# Designing a minibinder for bacterial ribosomal protein bL21

The target is the bacterial large ribosomal subunit protein bL21.

Target sequence: MEKKAVIKTGGKQYLVEPGALLTIEKLDGSETMEEGGSISFDEVLMVLDGDEPKVGTPTVEGASVSATFLGNGRNKKVETLKYKSKSNYQKRYGHKQPHSKVRIEAIK

Starting binder: SNEKEKLLKDFLKKMRKLMRMMREAEKDLQEVLEQEEVDKERKRNLKEMQVVIQIAMMLLTKKYIKANQ

This is the structural model for those sequences.
């Protein structure tokens, strides 16, 4: 069974495993962070490694998840504009929240 | 005995934490499903997370039962 963890960042929980690409809530201070920079997530709520669960109370002591920062962006719905003579409405609204993209490197 | 009481308290503390994590994942998933559809990545992550938490609950329960035989 491959090693997995659940981290909390930006107020949200994420399942992570080595090699995963994630889109997460924008990291504070990431505006000045270089693409390729190293990140550590220290709020690890659980780790499952094989048949051995480690459950944090509130976090798993000594656990961390290392990652590579890949950049910031905004989620935006891509609407294909159909040229119709009537209702060309977009739903418009994809929500435009800022986000950060990371690659998970290791679960401590 | 005090040993059995410690094992029960530890088991319950961890189980309560996993249950809280499951409820939060459910709430987040509901929000994603109510939006029209926006984030297949997030939806998949949350569904997989629920499975992983369920597995952790099962494994923790097995360890507790074995420790109390």

Every structure and outcome here comes from computational prediction, and nothing is measured in a laboratory.

## Step 1

Problem: Binder Met49, on helix 2, rests against target Val6, Gln13, Tyr14 and Leu15, while binder loop residue Val38 has no steady partner. What do V38Q and M49D do together?

Solution: They are predicted to be very harmful, and the starting binder remains the parent sequence. No reliable pose emerges. Burying a charge against a largely nonpolar patch is a likely cause, though neither substitution is tested alone.

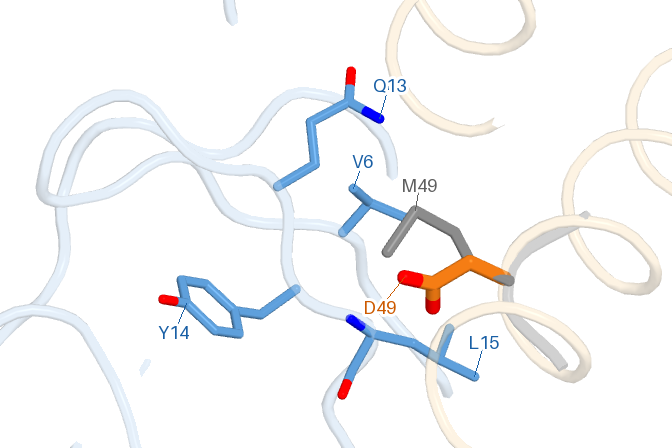
M49D overlaid on the parent's pose, with the old side chain gray, the new one orange, and target Val6, Gln13, Tyr14 and Leu15 blue. These views use one predicted model apiece and draw its polar contacts as dashes; the text follows the consensus of the predictions, so the two can differ.

## Step 2

Problem: On binder helix 2, Glu41 hydrogen-bonds to target Thr23's side chain and backbone. Binder Asn45 touches target Leu15 and hydrogen-bonds to its backbone. How do E41S and N45W fare?

Solution: The pair badly underperforms in silico and is dropped. The binder cannot be placed with confidence. Serine may be too short to reach Thr23, or tryptophan too bulky to fit.

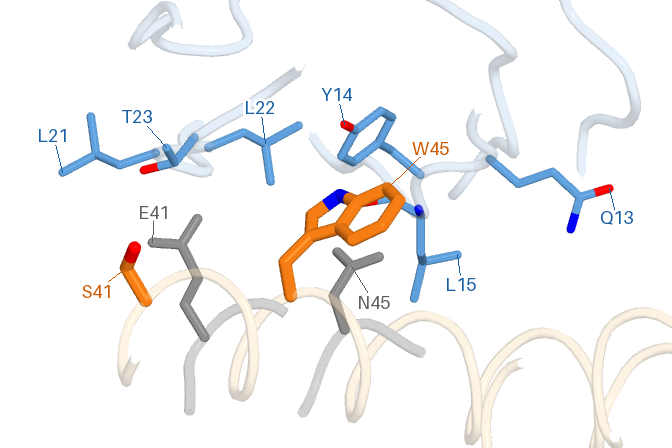
E41S and N45W overlaid on the parent's pose, near target Leu15, Leu22 and Thr23.

## Step 3

Problem: Binder Asn45 and Met49 both meet target Leu15, and the methionine also covers target Val6, Gln13 and Tyr14. What follows from N45Y with M49L?

Solution: The pair is computed to be highly favorable, giving a new parent sequence. Binder Tyr45 keeps the backbone hydrogen bond to Leu15 and touches target Leu22, while binder Leu49 contacts Val6 and Leu15. However, binder Glu41 loses its bonds to target Thr23, and binder Met21 leaves target Met46. Leucine may fit the nonpolar patch better, but this step cannot separate the two substitutions.

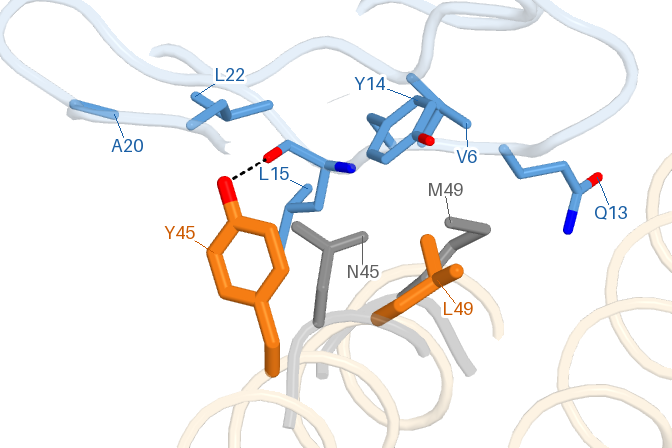
N45Y and M49L with target Val6, Leu15 and Leu22.

## Step 4

Problem: On binder helix 1, Lys13 touches target Thr57, while binder Leu33 makes no lasting contact. What is the effect of K13Q with L33M?

Solution: They are predicted to be harmless but bring no gain, so the parent sequence stays. Gln13 still meets Thr57, Met33 remains unengaged, and binder Ile55 loses a contact with target Met1. The lysine's charge seems dispensable.

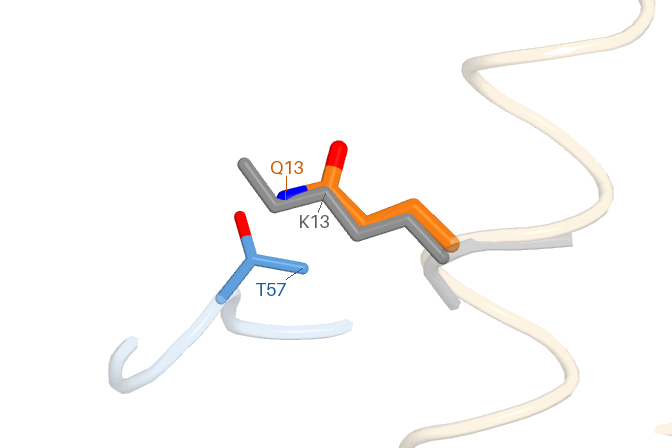
K13Q beside target Thr57.

## Step 5

Problem: Binder Glu37 lies in the loop with no stable target contact. How does E37V compare with the parent sequence?

Solution: It is computed to be neutral and is not kept. Val37 only grazes target Lys77, probably too lightly to matter.

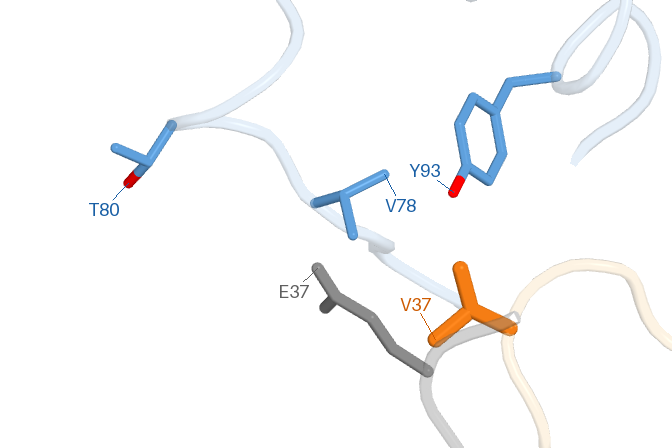
E37V with target Val78, Thr80 and Tyr93.

## Step 6

Problem: Binder Lys14 (helix 1) touches target Val55, and binder Ala56 (helix 2) touches target Met46. What happens with K14I and A56Y?

Solution: The result is computed to be strongly unfavorable and is discarded. The pose shifts: Ile14 still meets Val55, but Tyr56 lies against target Pro53 and Val55. Binder Val52 trades target Leu15 for Leu48, binder Ile55 and Leu59 lose target Met1 and Asp51 respectively, and binder Met21 regains Met46. The large ring plausibly displaces the helix, although K14I may contribute.

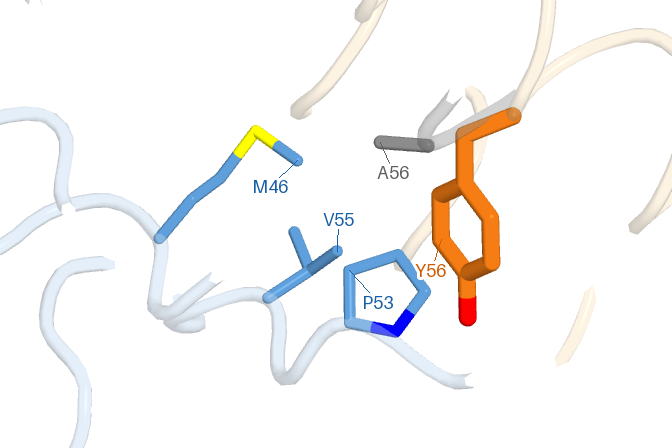
A56Y with target Met46, Pro53 and Val55.

## Step 7

Problem: Binder Lys17, on helix 1, contacts target Val55 and hydrogen-bonds to the backbones of target Gly56 and Pro58. What does K17M do?

Solution: It performs much like the parent sequence in silico and is not adopted. Met17 nestles against target Leu45, Val55 and Pro58, while binder Ile55 loses target Met1. Added nonpolar contact may offset the lost hydrogen bonds.

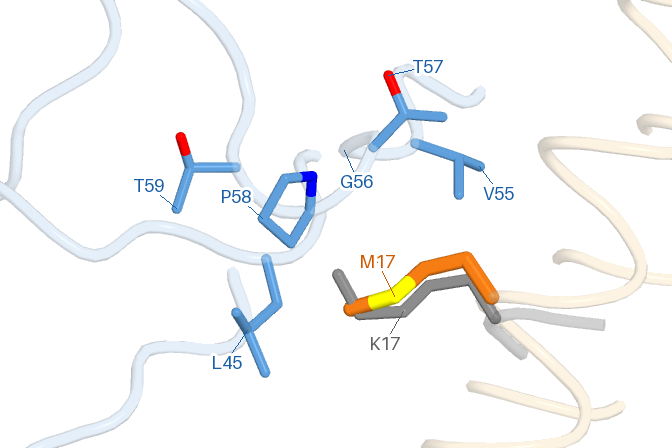
K17M with target Leu45, Val55, Gly56 and Pro58.

## Step 8

Problem: Binder loop residue Glu36 has no consistent target partner. How does E36L fare?

Solution: It is predicted to be very harmful and is rejected. The complex has no trustworthy pose, and the parent's contacts do not explain why.

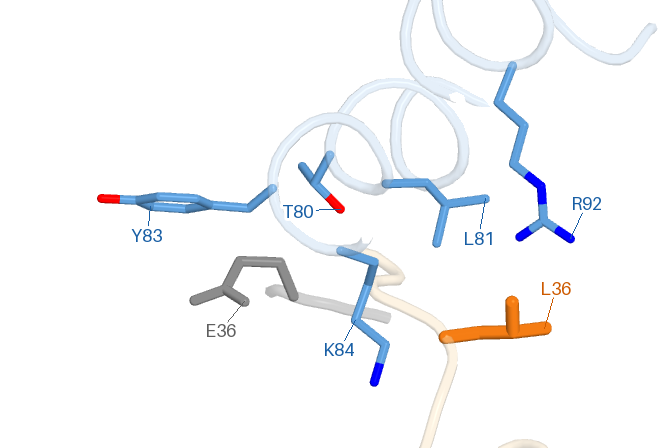
E36L overlaid on the parent's pose, near target Tyr83, Lys84 and Arg92.

## Step 9

Problem: E36Y puts an aromatic ring in place of the same unengaged binder glutamate. What results?

Solution: This variant underperforms severely in silico and is set aside. Its placement is again uncertain. With both leucine and tyrosine faring poorly, the glutamate's charge or polarity may matter.

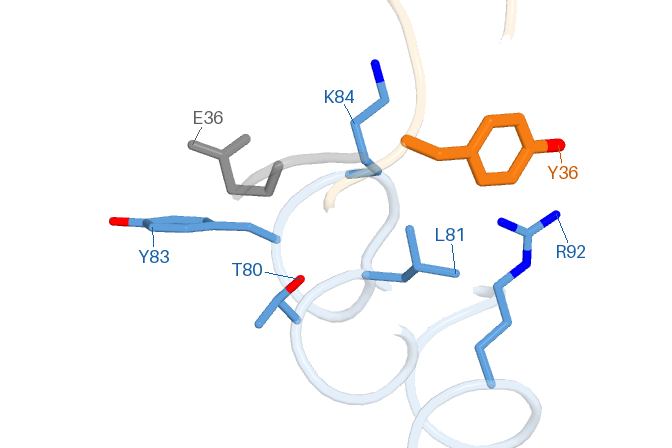
E36Y overlaid on the parent's pose, near target Tyr83, Lys84 and Arg92.

## Step 10

Problem: Next along the binder loop, Glu37 also lacks a steady contact. What does E37H do?

Solution: The substitution is predicted to be harmless, without displacing the parent sequence. His37 brushes target Lys77, and binder Ile55 loses target Met1. As with valine, the side chain seems to contribute little.

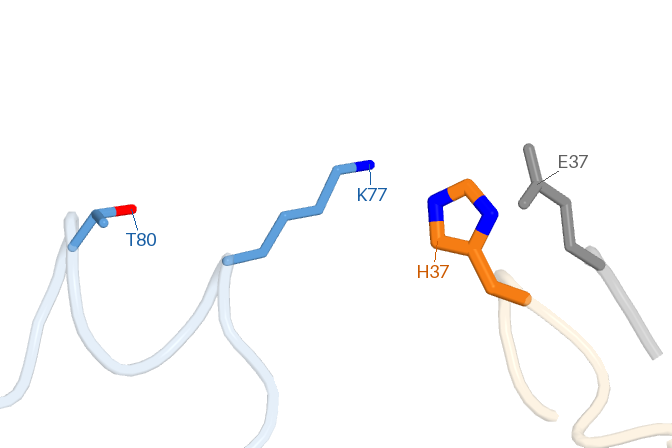
E37H with target Lys77 and Thr80.

## Step 11

Problem: Binder Lys14 leans on target Val55. What is the effect of K14Q?

Solution: The computed effect is negligible, and lysine stays. Gln14 preserves the contact, suggesting that it needs no positive charge.

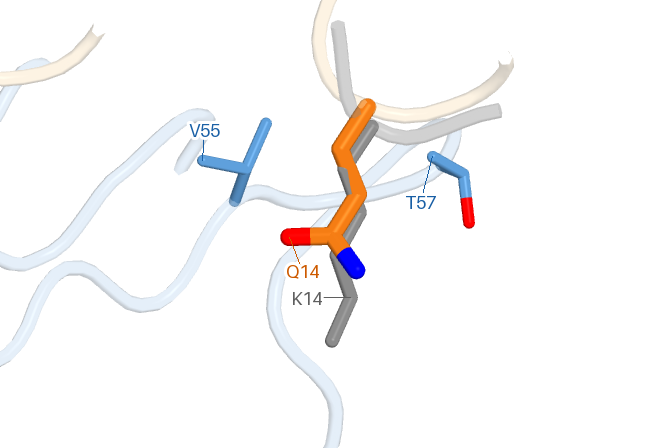
K14Q with target Val55 and Thr57.

## Step 12

Problem: Gln35, in the binder loop, makes no persistent target contact. How does Q35V perform?

Solution: It roughly matches the parent sequence in silico and is not retained. Val35 reaches target Arg92, but this contact apparently adds little.

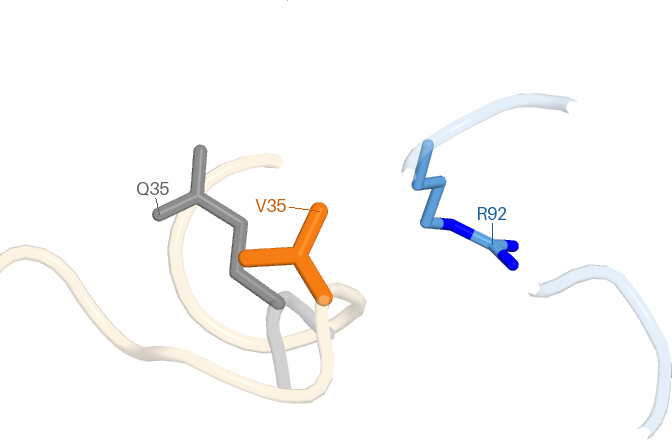
Q35V beside target Arg92, with the parent binder overlaid on the new pose.

## Step 13

Problem: In the parent sequence, binder Arg42 on helix 2 only skims target Lys12, Gln13 and Tyr14. What follows from R42Q?

Solution: It is computed to be highly unfavorable, so arginine stays. No dependable pose is found. Such light contacts hardly explain the loss, though arginine's reach or charge may be needed.

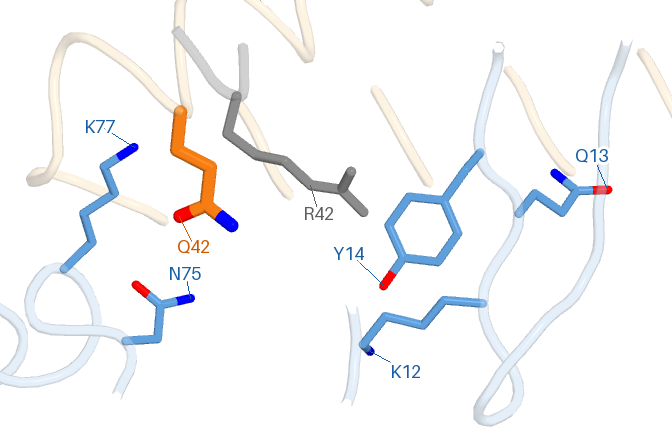
R42Q overlaid on the parent's pose, near target Lys12, Gln13 and Tyr14.

## Step 14

Problem: Binder Lys13 rests on target Thr57. What does K13N do?

Solution: It is predicted to be harmless, and the parent sequence is unchanged. Asn13 keeps the contact, as glutamine does, so a shorter, neutral side chain appears sufficient.

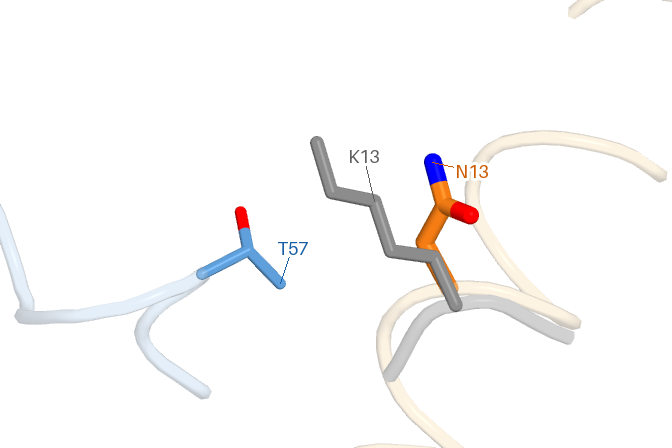
K13N beside target Thr57.

## Step 15

Problem: Q35E adds a negative charge at binder Gln35, which has no regular target partner. How does it fare?

Solution: Little changes in silico, and it is not carried forward. Glu35 forms no lasting contact either, consistent with a tolerant position.

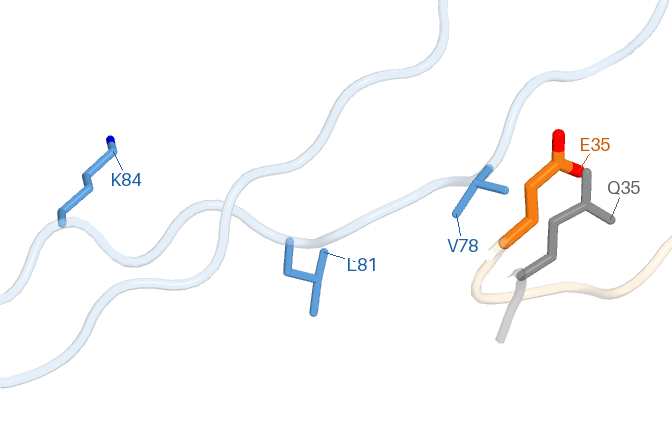
Q35E with target Val78, Leu81 and Lys84.

## Step 16

Problem: Binder Tyr45 touches target Leu22 and hydrogen-bonds to the backbone of target Leu15. What happens when Y45N restores the starting residue?

Solution: The reversal is predicted to be helpful and becomes the parent sequence. Asn45 keeps the backbone bond and lies against Leu15. Binder Glu41 recovers its hydrogen bonds to target Thr23, and binder Met21 again meets target Met46. The smaller amide probably lets these neighbors settle into place. Only M49L now remains, so it accounts for the gain over the start.

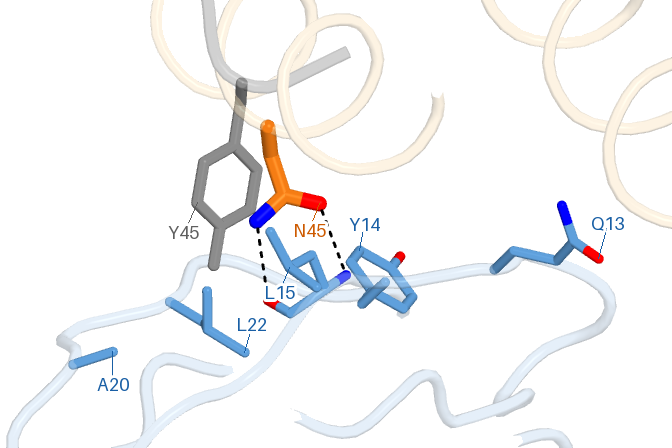
Y45N with target Tyr14, Leu15 and Leu22.

## Step 17

Problem: Binder Asp39 sits in the loop just before helix 2, without a stable target contact. What does D39T do?

Solution: It underperforms the parent sequence by a wide margin in silico and is dropped. Thr39 touches target Asn75, and binder Glu41 gains packing against target Leu22 and Thr23. These additions do not explain the loss, but aspartate may help stabilize the start of the helix.

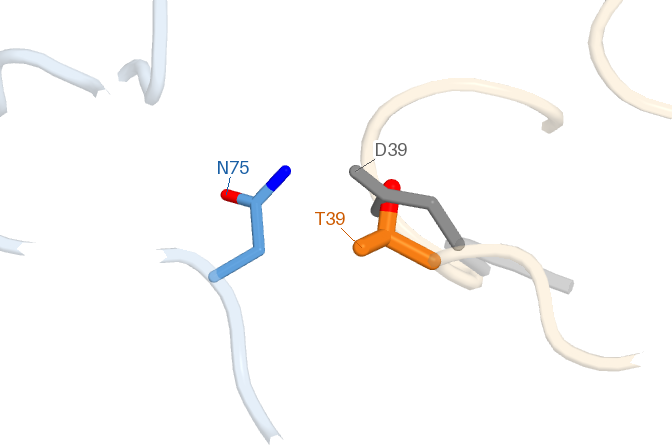
D39T beside target Asn75.

## Step 18

Problem: Binder Arg42 now lies against target Lys12 and Tyr14 and hydrogen-bonds to the backbone of target Gln13. How does R42F fare?

Solution: It is predicted to be very harmful and is rejected. The binder finds no convincing pose. Phenylalanine's ring cannot donate that hydrogen bond and, like glutamine, lacks arginine's length and charge, which may explain both results.

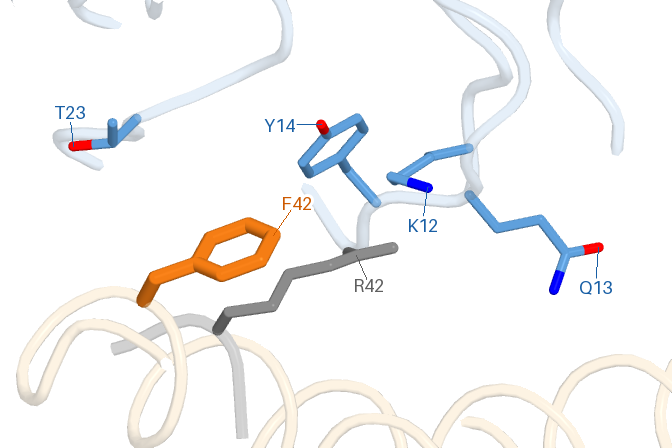
R42F overlaid on the parent's pose, near target Lys12, Gln13 and Tyr14.

## Step 19

Problem: Binder Glu37 has no steady partner, while binder Leu60, on helix 2, contacts target Pro53. What do E37W and L60I do together?

Solution: They are computed to be strongly unfavorable and are not kept. The pose becomes uncertain. Tryptophan may be too large for a site that accepts valine and histidine, or β-branched isoleucine may disturb the helix at Pro53. Neither is isolated.

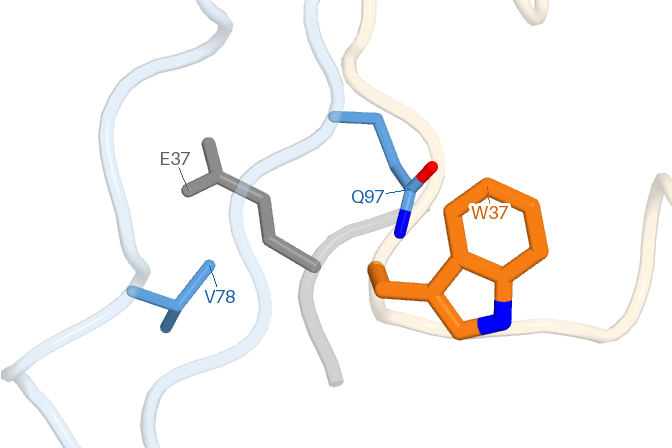
E37W overlaid on the parent's pose, near target Val78 and Gln97.

## What this target wants

The best design comes from step 16. It differs from the start only by M49L and far outperforms it in silico, with a confidently predicted interface.

Final sequence: SNEKEKLLKDFLKKMRKLMRMMREAEKDLQEVLEQEEVDKERKRNLKELQVVIQIAMMLLTKKYIKANQ

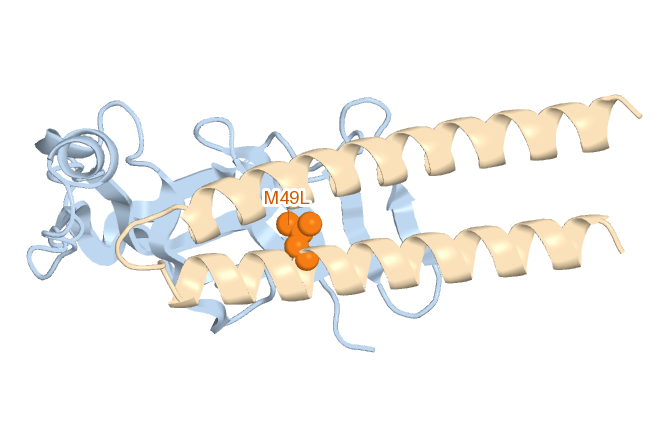
The whole final complex, with the target pale blue, the binder pale orange and the M49L side chain as orange spheres.

The predictions favor leucine at binder position 49, against target Val6, Gln13, Tyr14 and Leu15. Nearby, they favor polar side chains that hydrogen-bond to the backbone of the target's strands: binder Arg42 to target Gln13, and binder Asn45 to target Leu15. Binder Glu41 likewise bonds to target Thr23, though it is never changed alone.

Binder Leu18, Met21, Ala56, Leu59 and Leu60 cover a nonpolar surface formed by target Leu45, Met46, Pro53 and Val55, but their individual importance is untested. Binder positions 13, 14, 17, 35 and 37 accept some substitutions without gain.

In the binder, the predictions argue against replacing Arg42, putting an aromatic ring at 45, or changing Glu36 or Asp39. Both acidic residues lack steady contacts when tested, although Glu36 meets target Arg92 in the final complex. Evidence from paired substitutions also warns, less firmly, against a charge at binder position 49, bulk at 56, and E37W with L60I.